Designing a nanobody against a PaaI family thioesterase

Our target is a PaaI family thioesterase from Jeotgalibacillus, or possibly one domain of it.

Target sequence: MNTLNELHIDQLNEDEKRIIEQVLKGFEAKRQGISTSYVSAMYAMEHQFNGEVLTITMPVSPIVHNSLGIMHGGITATAIDTAMGTLANKITPPTKAAVTSQLNLHYTAPIQEGTIQAFAKVIHHGSKSMVIEGWVETAEGKRAAHASGSFFIIDRK

Starting nanobody: QVQLVESGGGLVQAGGSLRLSCAASGRTDGIIWMGWFRQAPGKEREFVAVVIPLTGFIDYAHSVKGRFTISRDNAKNTVYLQMNSLKPEDTAVYYCAVSDMRRSDGEKIYWGQGTQVTVSS

Backbone model:
């Protein structure tokens, strides 16, 4: 028997059910080309760009909680990095690519549940590098993290 | 849906100039970059120039730096390529291209029909 056949759905608690449902929905979205990566699909990340600010929206569900029941700081960093990287690559010419050089992050409040938004905005766009500002807000609009990131601009060819 | 129409191509002697225009219509509010590419007979399509409206960033292929200038008008729906000091190797079909950012799953690129530029020696 493989691991998938050993999963007993009738024995899952409510949090485990939510996790499995989110993961399965994410795999299907990636397989159908709706999501661009498994990381974004598994965390149910959706992005929108208004022409200036890129926004990642994601739920704070049990899959992202640490042992204290608050959002794992590494997942907060993943959301901000995804927002910054998505913005950087959207505004990079088709002959170039943007790769992360550095990310500096300050956590300013815990995130327990609900939905968060991670934002990214360009601060500097040079010929060889970009600097992007990012931050995270709770659904209530509270700032939960603030970051700056730098990106190298490299040739694709 | 974005529609692109190039114009301004033609026949010119080496050392001459041409100005290409590309008018974008349809759903243009999601455009991330606008650019020019070219394809000579028997060769692959190659990058010429690009502008990123949000940041003002402009880049050129090495072969055209100093001779070509990309620009936009204030309406932001038209991009131009001023081509000076033209050489026979600039002979190609020139294509306008734009990106569309509205899709969360990635970039879509729209291409024009192309305009022929022929530089005689």
């Amino acid at each position: 028997m493989n691991t998938l056949n050993e999963l007993h759905i009738d024995q899952l608690n409510e949090d485990e059910k939510r996790i499995i449902e989110q993961v399965l929905k994410g795999f299907e979205a990636k397989r159908q080309g709706i999501s661009t990566s498994y990381v974004s699909a598994m965390y149910a990340m959706e992005h929108q760009f208004n022409g200036e600010v890129l926004t990642i929206t994601m739920p704070v569900s049990p899959i992202v909680h640490n042992s204290l029941g608050i959002m794992h700081g590494g997942i907060t960093a993943t959301a901000i990095d995804t927002a910054m990287g998505t913005l950087a690559n959207k505004i990079t010419p088709p002959t170039k690519a943007a790769v992360t050089s550095q990310l500096n992050l300050h956590y300013t409040a815990p995130i327990q549940e609900g939905t968060i938004q991670a934002f990214a905005k360009v601060i500097h766009h040079g010929s060889k590098s970009m600097v992007i500002e990012g931050w995270v807000e709770t659904a209530e609009g509270k700032r939960a993290a603030h970051a700056s990131g730098s990106f190298f601009i490299i040739d694709r060819k | 849906q974005v529609q692109l129409v190039e114009s301004g191509g033609g026949l010119v002697q080496a050392g001459g100039s041409l100005r290409l225009s590309c008018a974008a219509s349809g759903r243009t509010d999601g455009i991330i970059w606008m650019g020019w590419f070219r394809q000579a007979p028997g060769k692959e399509r190659e990058f010429v120039a690009v502008v990123i409206p949000l940041t003002g960033f402009i880049d050129y292929a090495h072969s055209v730096k100093g001779r070509f200038t990309i620009s936009r008008d204030n309406a932001k729906n038209t991009v131009y390529l001023q081509m000076n000091s033209l050489k026979p190797e600039d002979t190609a079909v020139y294509y306008c291209a734009v990106s569309d950012m509205r899709r969360s799953d990635g970039e879509k690129i729209y291409w024009g029909q192309g305009t022929q530029v022929t530089v005689s020696s």

The site runs from a helix bearing the target's Lys90 and Ile91 into a loop with Pro93 and Pro94. It is flanked by a strand carrying His47 and Phe49, and by the stretch from Val122 to Ser127. We number each chain sequentially, without an antibody scheme, and all mutations are in the binder. Every structure here is predicted, and every ranking is computed from those structures rather than measured.

Round 1. We begin with I32L and D105N. In CDR1, Ile32 lies against the target's Phe49 and Ile91, while Asp105 in CDR3 has no lasting partner. The pair ranks better and is kept. Leu32 now meets target Phe49 and Lys90, and Asn105 reaches target Thr36. Leucine may fit this patch more comfortably, but either mutation could be responsible.

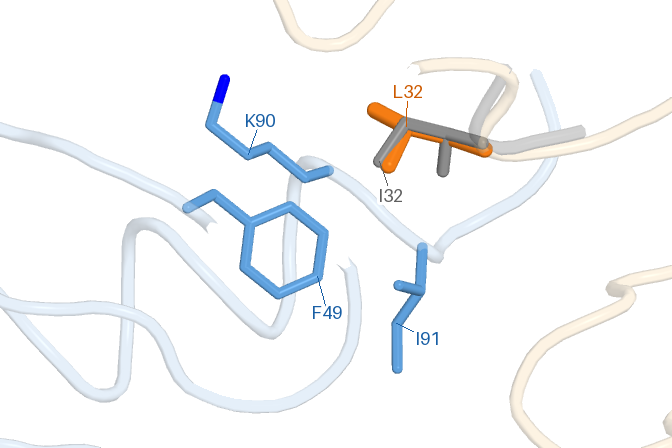
I32L beside target Phe49, Lys90 and Ile91, with the old side chain gray, the new one orange and target residues blue. The close-ups each come from a single predicted structure, whose polar contacts are dashed; the text goes by what most predictions agree on, which may be fewer bonds.

Round 2. Next comes S99K, at a CDR3 serine that makes no regular contact with the target. This ranks better, so we carry it forward. Lys99 only grazes the target's Asn89 and Lys90, but the binder's Phe47 picks up target Pro94, and its Asn105 moves from target Thr36 to His47. The long side chain may help by adjusting how the nanobody sits.

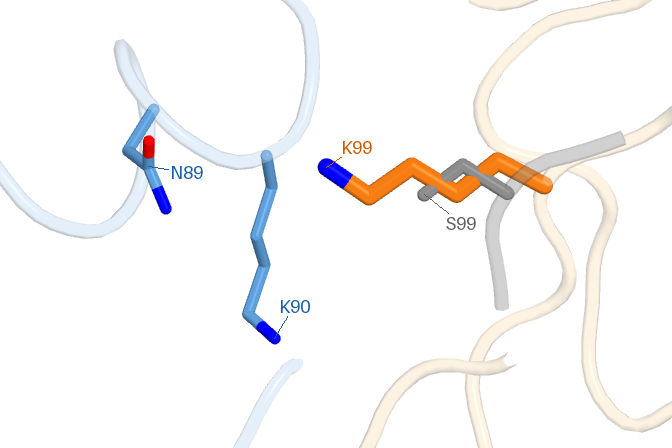
S99K with target Asn89 and Lys90.

Round 3. V50E and D59L both alter CDR2. Val50 rests on the target's Pro93 and Pro94, and Asp59 brushes its Pro93, Thr95 and Lys96. The design ranks far worse, with no reliable binding mode predicted. A charge against proline rings is probably costly, as may be the loss of an acid near a lysine.

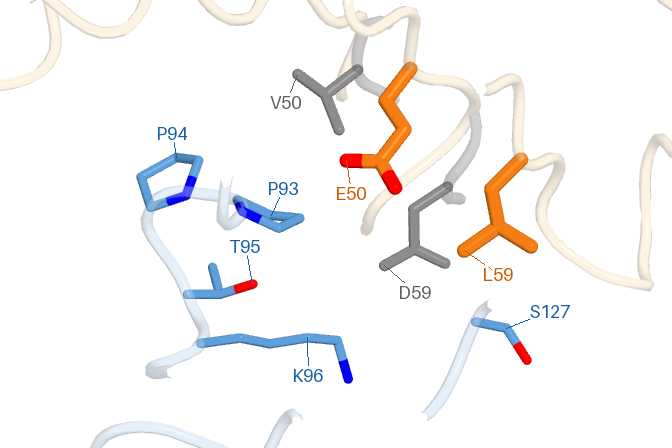
V50E and D59L with target Pro93, Pro94, Thr95 and Lys96.

Round 4. We try F57M with N105D. Phe57, in CDR2, spans the target's Pro93, His125, Gly126 and Ser127, and Asn105 touches its His47. The ranking is about level, and we keep the best design so far. Met57 holds only the proline and histidine, while Asp105 hydrogen-bonds to target His47 and Asp59 forms a salt bridge with target Lys96. Those polar gains may offset the smaller footprint.

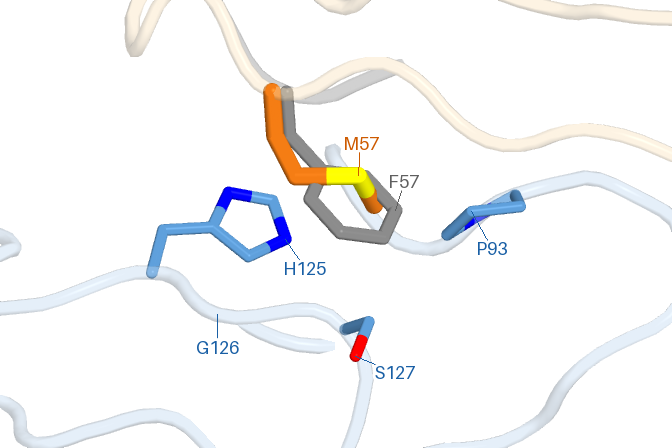
F57M with target Pro93, His125, Gly126 and Ser127.

Round 5. W33H and F57V replace two aromatics: Trp33 in CDR1, which covers target Pro94, and the same broadly placed Phe57. Together they rank worse. His33 meets target Pro93 and hydrogen-bonds to the backbone of target Lys90 and Thr92, but Val57 retains only target His125. The new bonds apparently cannot repay the lost nonpolar surface.

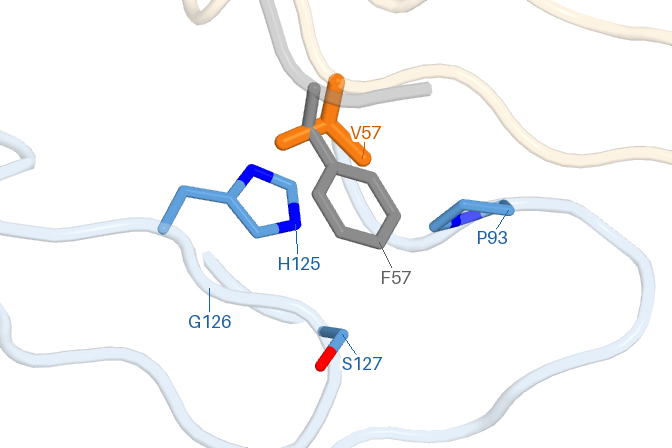
F57V with target Pro93, His125, Gly126 and Ser127.

Round 6. Now take L54V and K99W. Leu54, in CDR2, contacts the target's Glu52 and Ile91, and Lys99 skims its Asn89 and Lys90. This combination ranks far worse, and the model cannot place the binder with confidence. Valine may be too short, or tryptophan too bulky beside the helix.

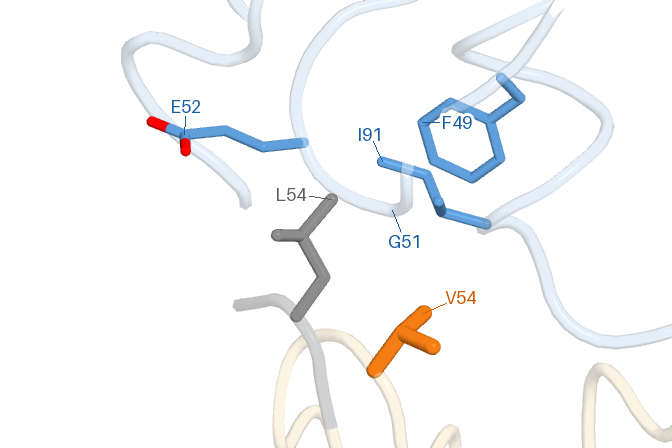
L54V with target Phe49, Gly51, Glu52 and Ile91.

Round 7. F57P returns to the ring lying across target Pro93 and His125, and R103Y changes a CDR3 arginine with no consistent partner. The result ranks far worse and yields no trustworthy complex. Proline removes the aromatic surface and could distort the backbone, though the tyrosine may share the blame.

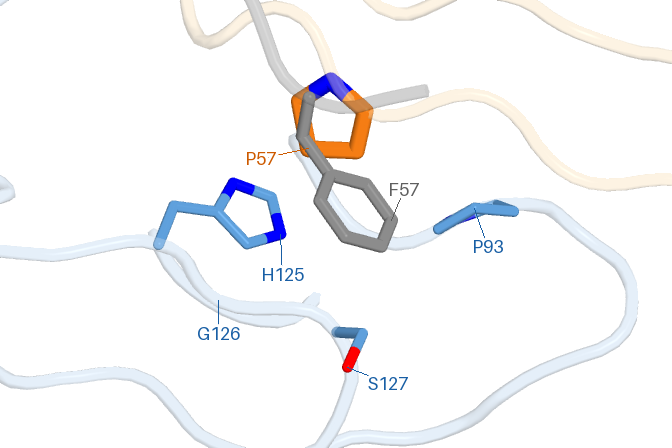
F57P with target Pro93, His125, Gly126 and Ser127.

Round 8. K99Q, on its own, changes the lysine at the edge of target Asn89 and Lys90. It ranks worse. Gln99 finds no stable contact, and the binder's Phe37, Phe47 and Val50 all lose target Pro94. Since lysine beats both serine and glutamine, its reach or charge probably helps seat the wider interface.

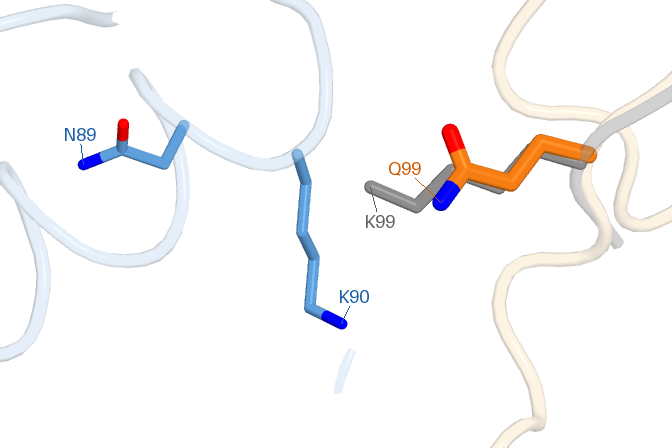
K99Q with target Asn89 and Lys90.

Round 9. Consider G30L with M101N. Gly30 in CDR1 has no firm contact, and Met101 in CDR3 leans on target Phe49. Here the design ranks better and becomes the best design so far. Leu30 lies against the target's Phe49 and Gly51, while Asn101 hydrogen-bonds to its Lys90. Plausibly, one residue takes over the nonpolar job as the other adds a polar link.

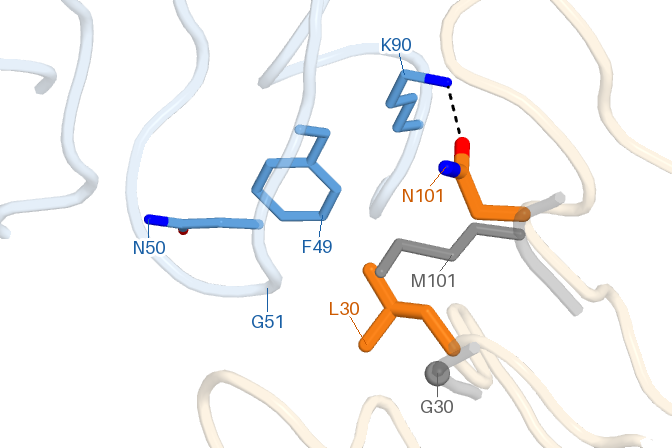
M101N and G30L with target Phe49, Asn50, Gly51 and Lys90.

Round 10. L54W and K99Y introduce rings where Leu54 meets target Ile91 and Lys99 borders target Asn89 and Lys90. They rank far worse, leaving the binder's placement uncertain. Crowding is possible at either position. As in round 6, both change at once, so we cannot separate their effects.

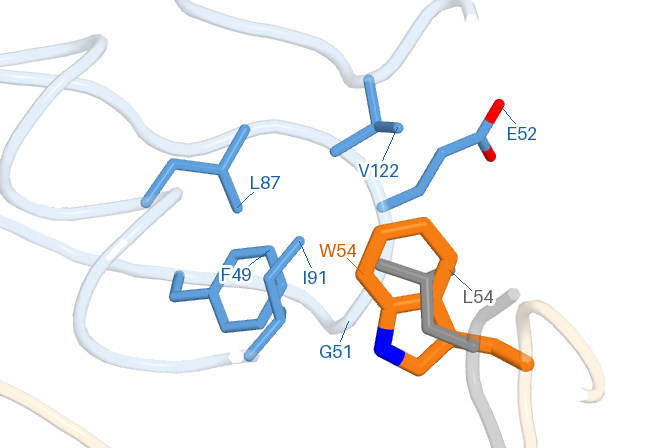
L54W with target Phe49, Glu52, Leu87, Ile91 and Val122.

Round 11. With L32Y, we alter only the leucine against the target's Phe49 and Lys90. Tyrosine ranks far worse. It keeps both partners and even hydrogen-bonds to the lysine, but Leu30 loses target Phe49 and Gly51, and Asn105 loses target His47. The larger ring seems to push other binder residues out of place.

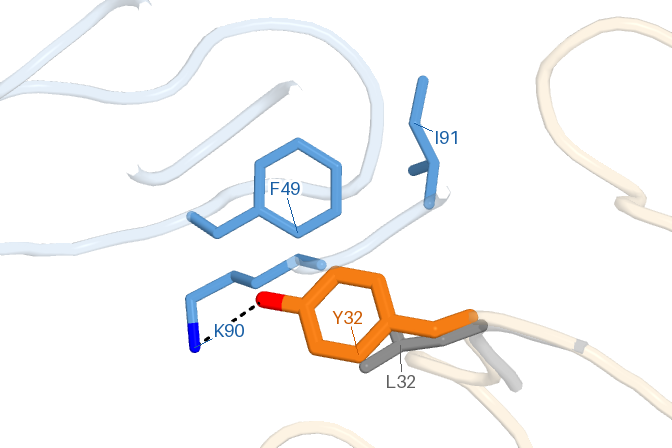
L32Y with target Phe49, Lys90 and Ile91.

Round 12. Our next pair is I52Y and E107W. Ile52, in CDR2, nestles among the target's Ile91, Pro93 and His125, and Glu107, in CDR3, forms a salt bridge with its Lys90. We get a design that ranks far worse, with no dependable docking. Tyrosine may overfill the space, and tryptophan cannot replace the charge pair.

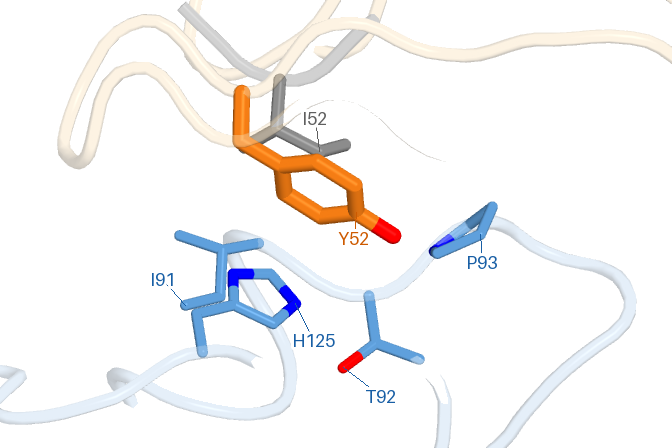
I52Y with target Ile91, Thr92, Pro93 and His125.

Round 13. T55I and N105A each remove a polar group. Thr55, in CDR2, touches target Val122 and hydrogen-bonds to target His125, while Asn105 sits against target His47. This version ranks far worse. Ala105 keeps its contact, and Ile55 meets target Ile91 and His125, but the hydrogen bond is gone and the binder's Ile52 loses His125 as well. The threonine hydroxyl may be an anchor, although it is not tested alone.

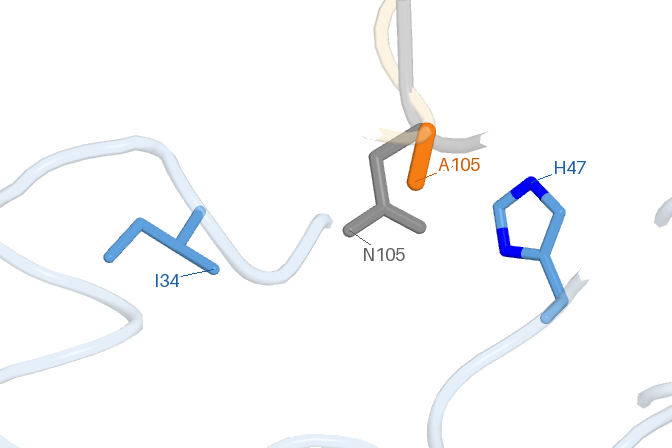
N105A with target Ile34 and His47.

Round 14. L30I and I52L swap isomers. Leu30 contacts the target's Phe49 and Gly51, and Ile52 its Ile91, Pro93 and His125. The swap ranks worse. Ile30 shifts to target Asn50, Leu52 trades target His125 for Thr92, and Val50 slips off target Pro93. Branching appears to matter even at constant size.

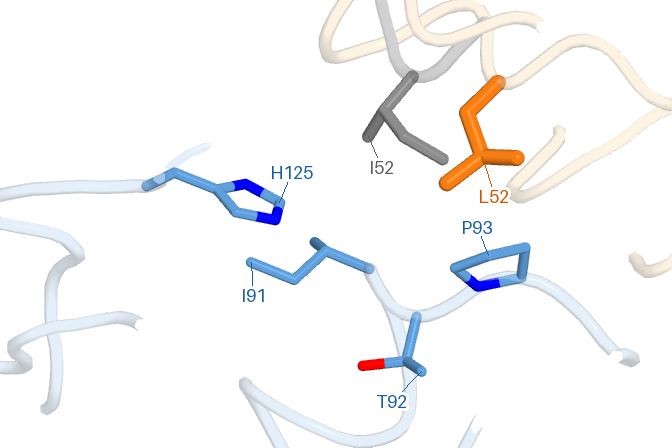
I52L with target Ile91, Thr92, Pro93 and His125.

Round 15. P53V in CDR2 and D100R in CDR3 change residues that do not regularly touch the target. The design ranks better, and we adopt both. Neither new side chain engages the target, but Asp59 gains target Pro93, Asn101 gains target Phe49, and Leu30 moves from target Phe49 and Gly51 to Asn50. Loop shape may be involved, but the contacts do not clearly explain the gain.

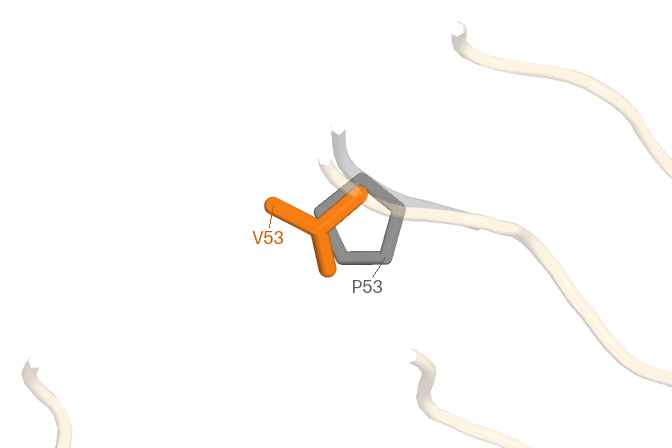
P53V, with no target residue near enough to be drawn.

Round 16. I52S changes just the isoleucine among target Ile91, Pro93 and His125. Serine ranks far worse. It makes only faint contact with target Ile91 and His125, while Phe47 and Val50 lose target Pro94 and Asp59 loses target Pro93. Together with the tyrosine and leucine variants, this suggests a nonpolar space closely matched to isoleucine.

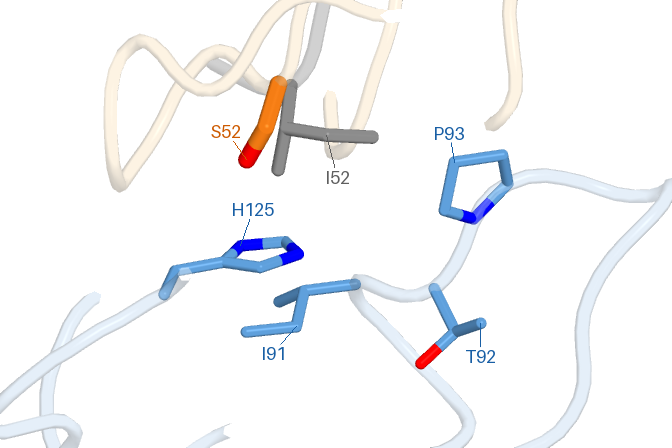
I52S with target Ile91, Thr92, Pro93 and His125.

The best design overall comes from round 15 and carries G30L, I32L, P53V, S99K, D100R, M101N and D105N. It ranks far better than the start, and its interface is predicted with confidence.

Final nanobody: QVQLVESGGGLVQAGGSLRLSCAASGRTDLILWMGWFRQAPGKEREFVAVVIVLTGFIDYAHSVKGRFTISRDNAKNTVYLQMNSLKPEDTAVYYCAVKRNRRSNGEKIYWGQGTQVTVSS

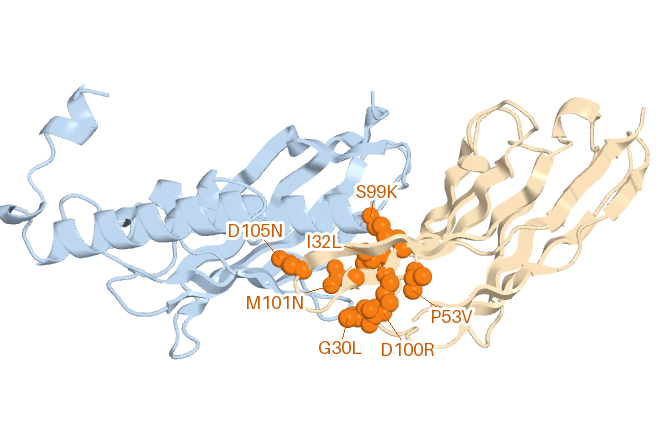
The final complex, with the target pale blue, the binder pale orange and side chains that differ from the start as orange spheres.

So what does this target want? The predictions favor a closely fitted nonpolar center. The binder's Trp33, Phe37, Phe47 and Val50 gather around target Pro94, Ile52 fits among target Ile91, Pro93 and His125, and Phe57 covers the loop beyond that histidine, where methionine may be tolerated. Leucines at binder positions 30, 32 and 54 line the target's stretch from Phe49 to Glu52.

Around that center, the predictions favor matched polar partners. Target Lys90 takes a salt bridge from Glu107, a hydrogen bond from Asn101 and a backbone hydrogen bond from Lys99. Thr55 pairs with target His125, Asp59 with target Lys96, and Asn105 with target His47.

The clearest things to avoid, in these models, are tyrosine at binder position 32, serine at 52 and glutamine at 99. Paired mutations also caution against charge beside the prolines, short side chains at 57, and added rings at 52, 54, 99 or 107. An extra hydrogen bond is not expected to help when it costs the surrounding fit.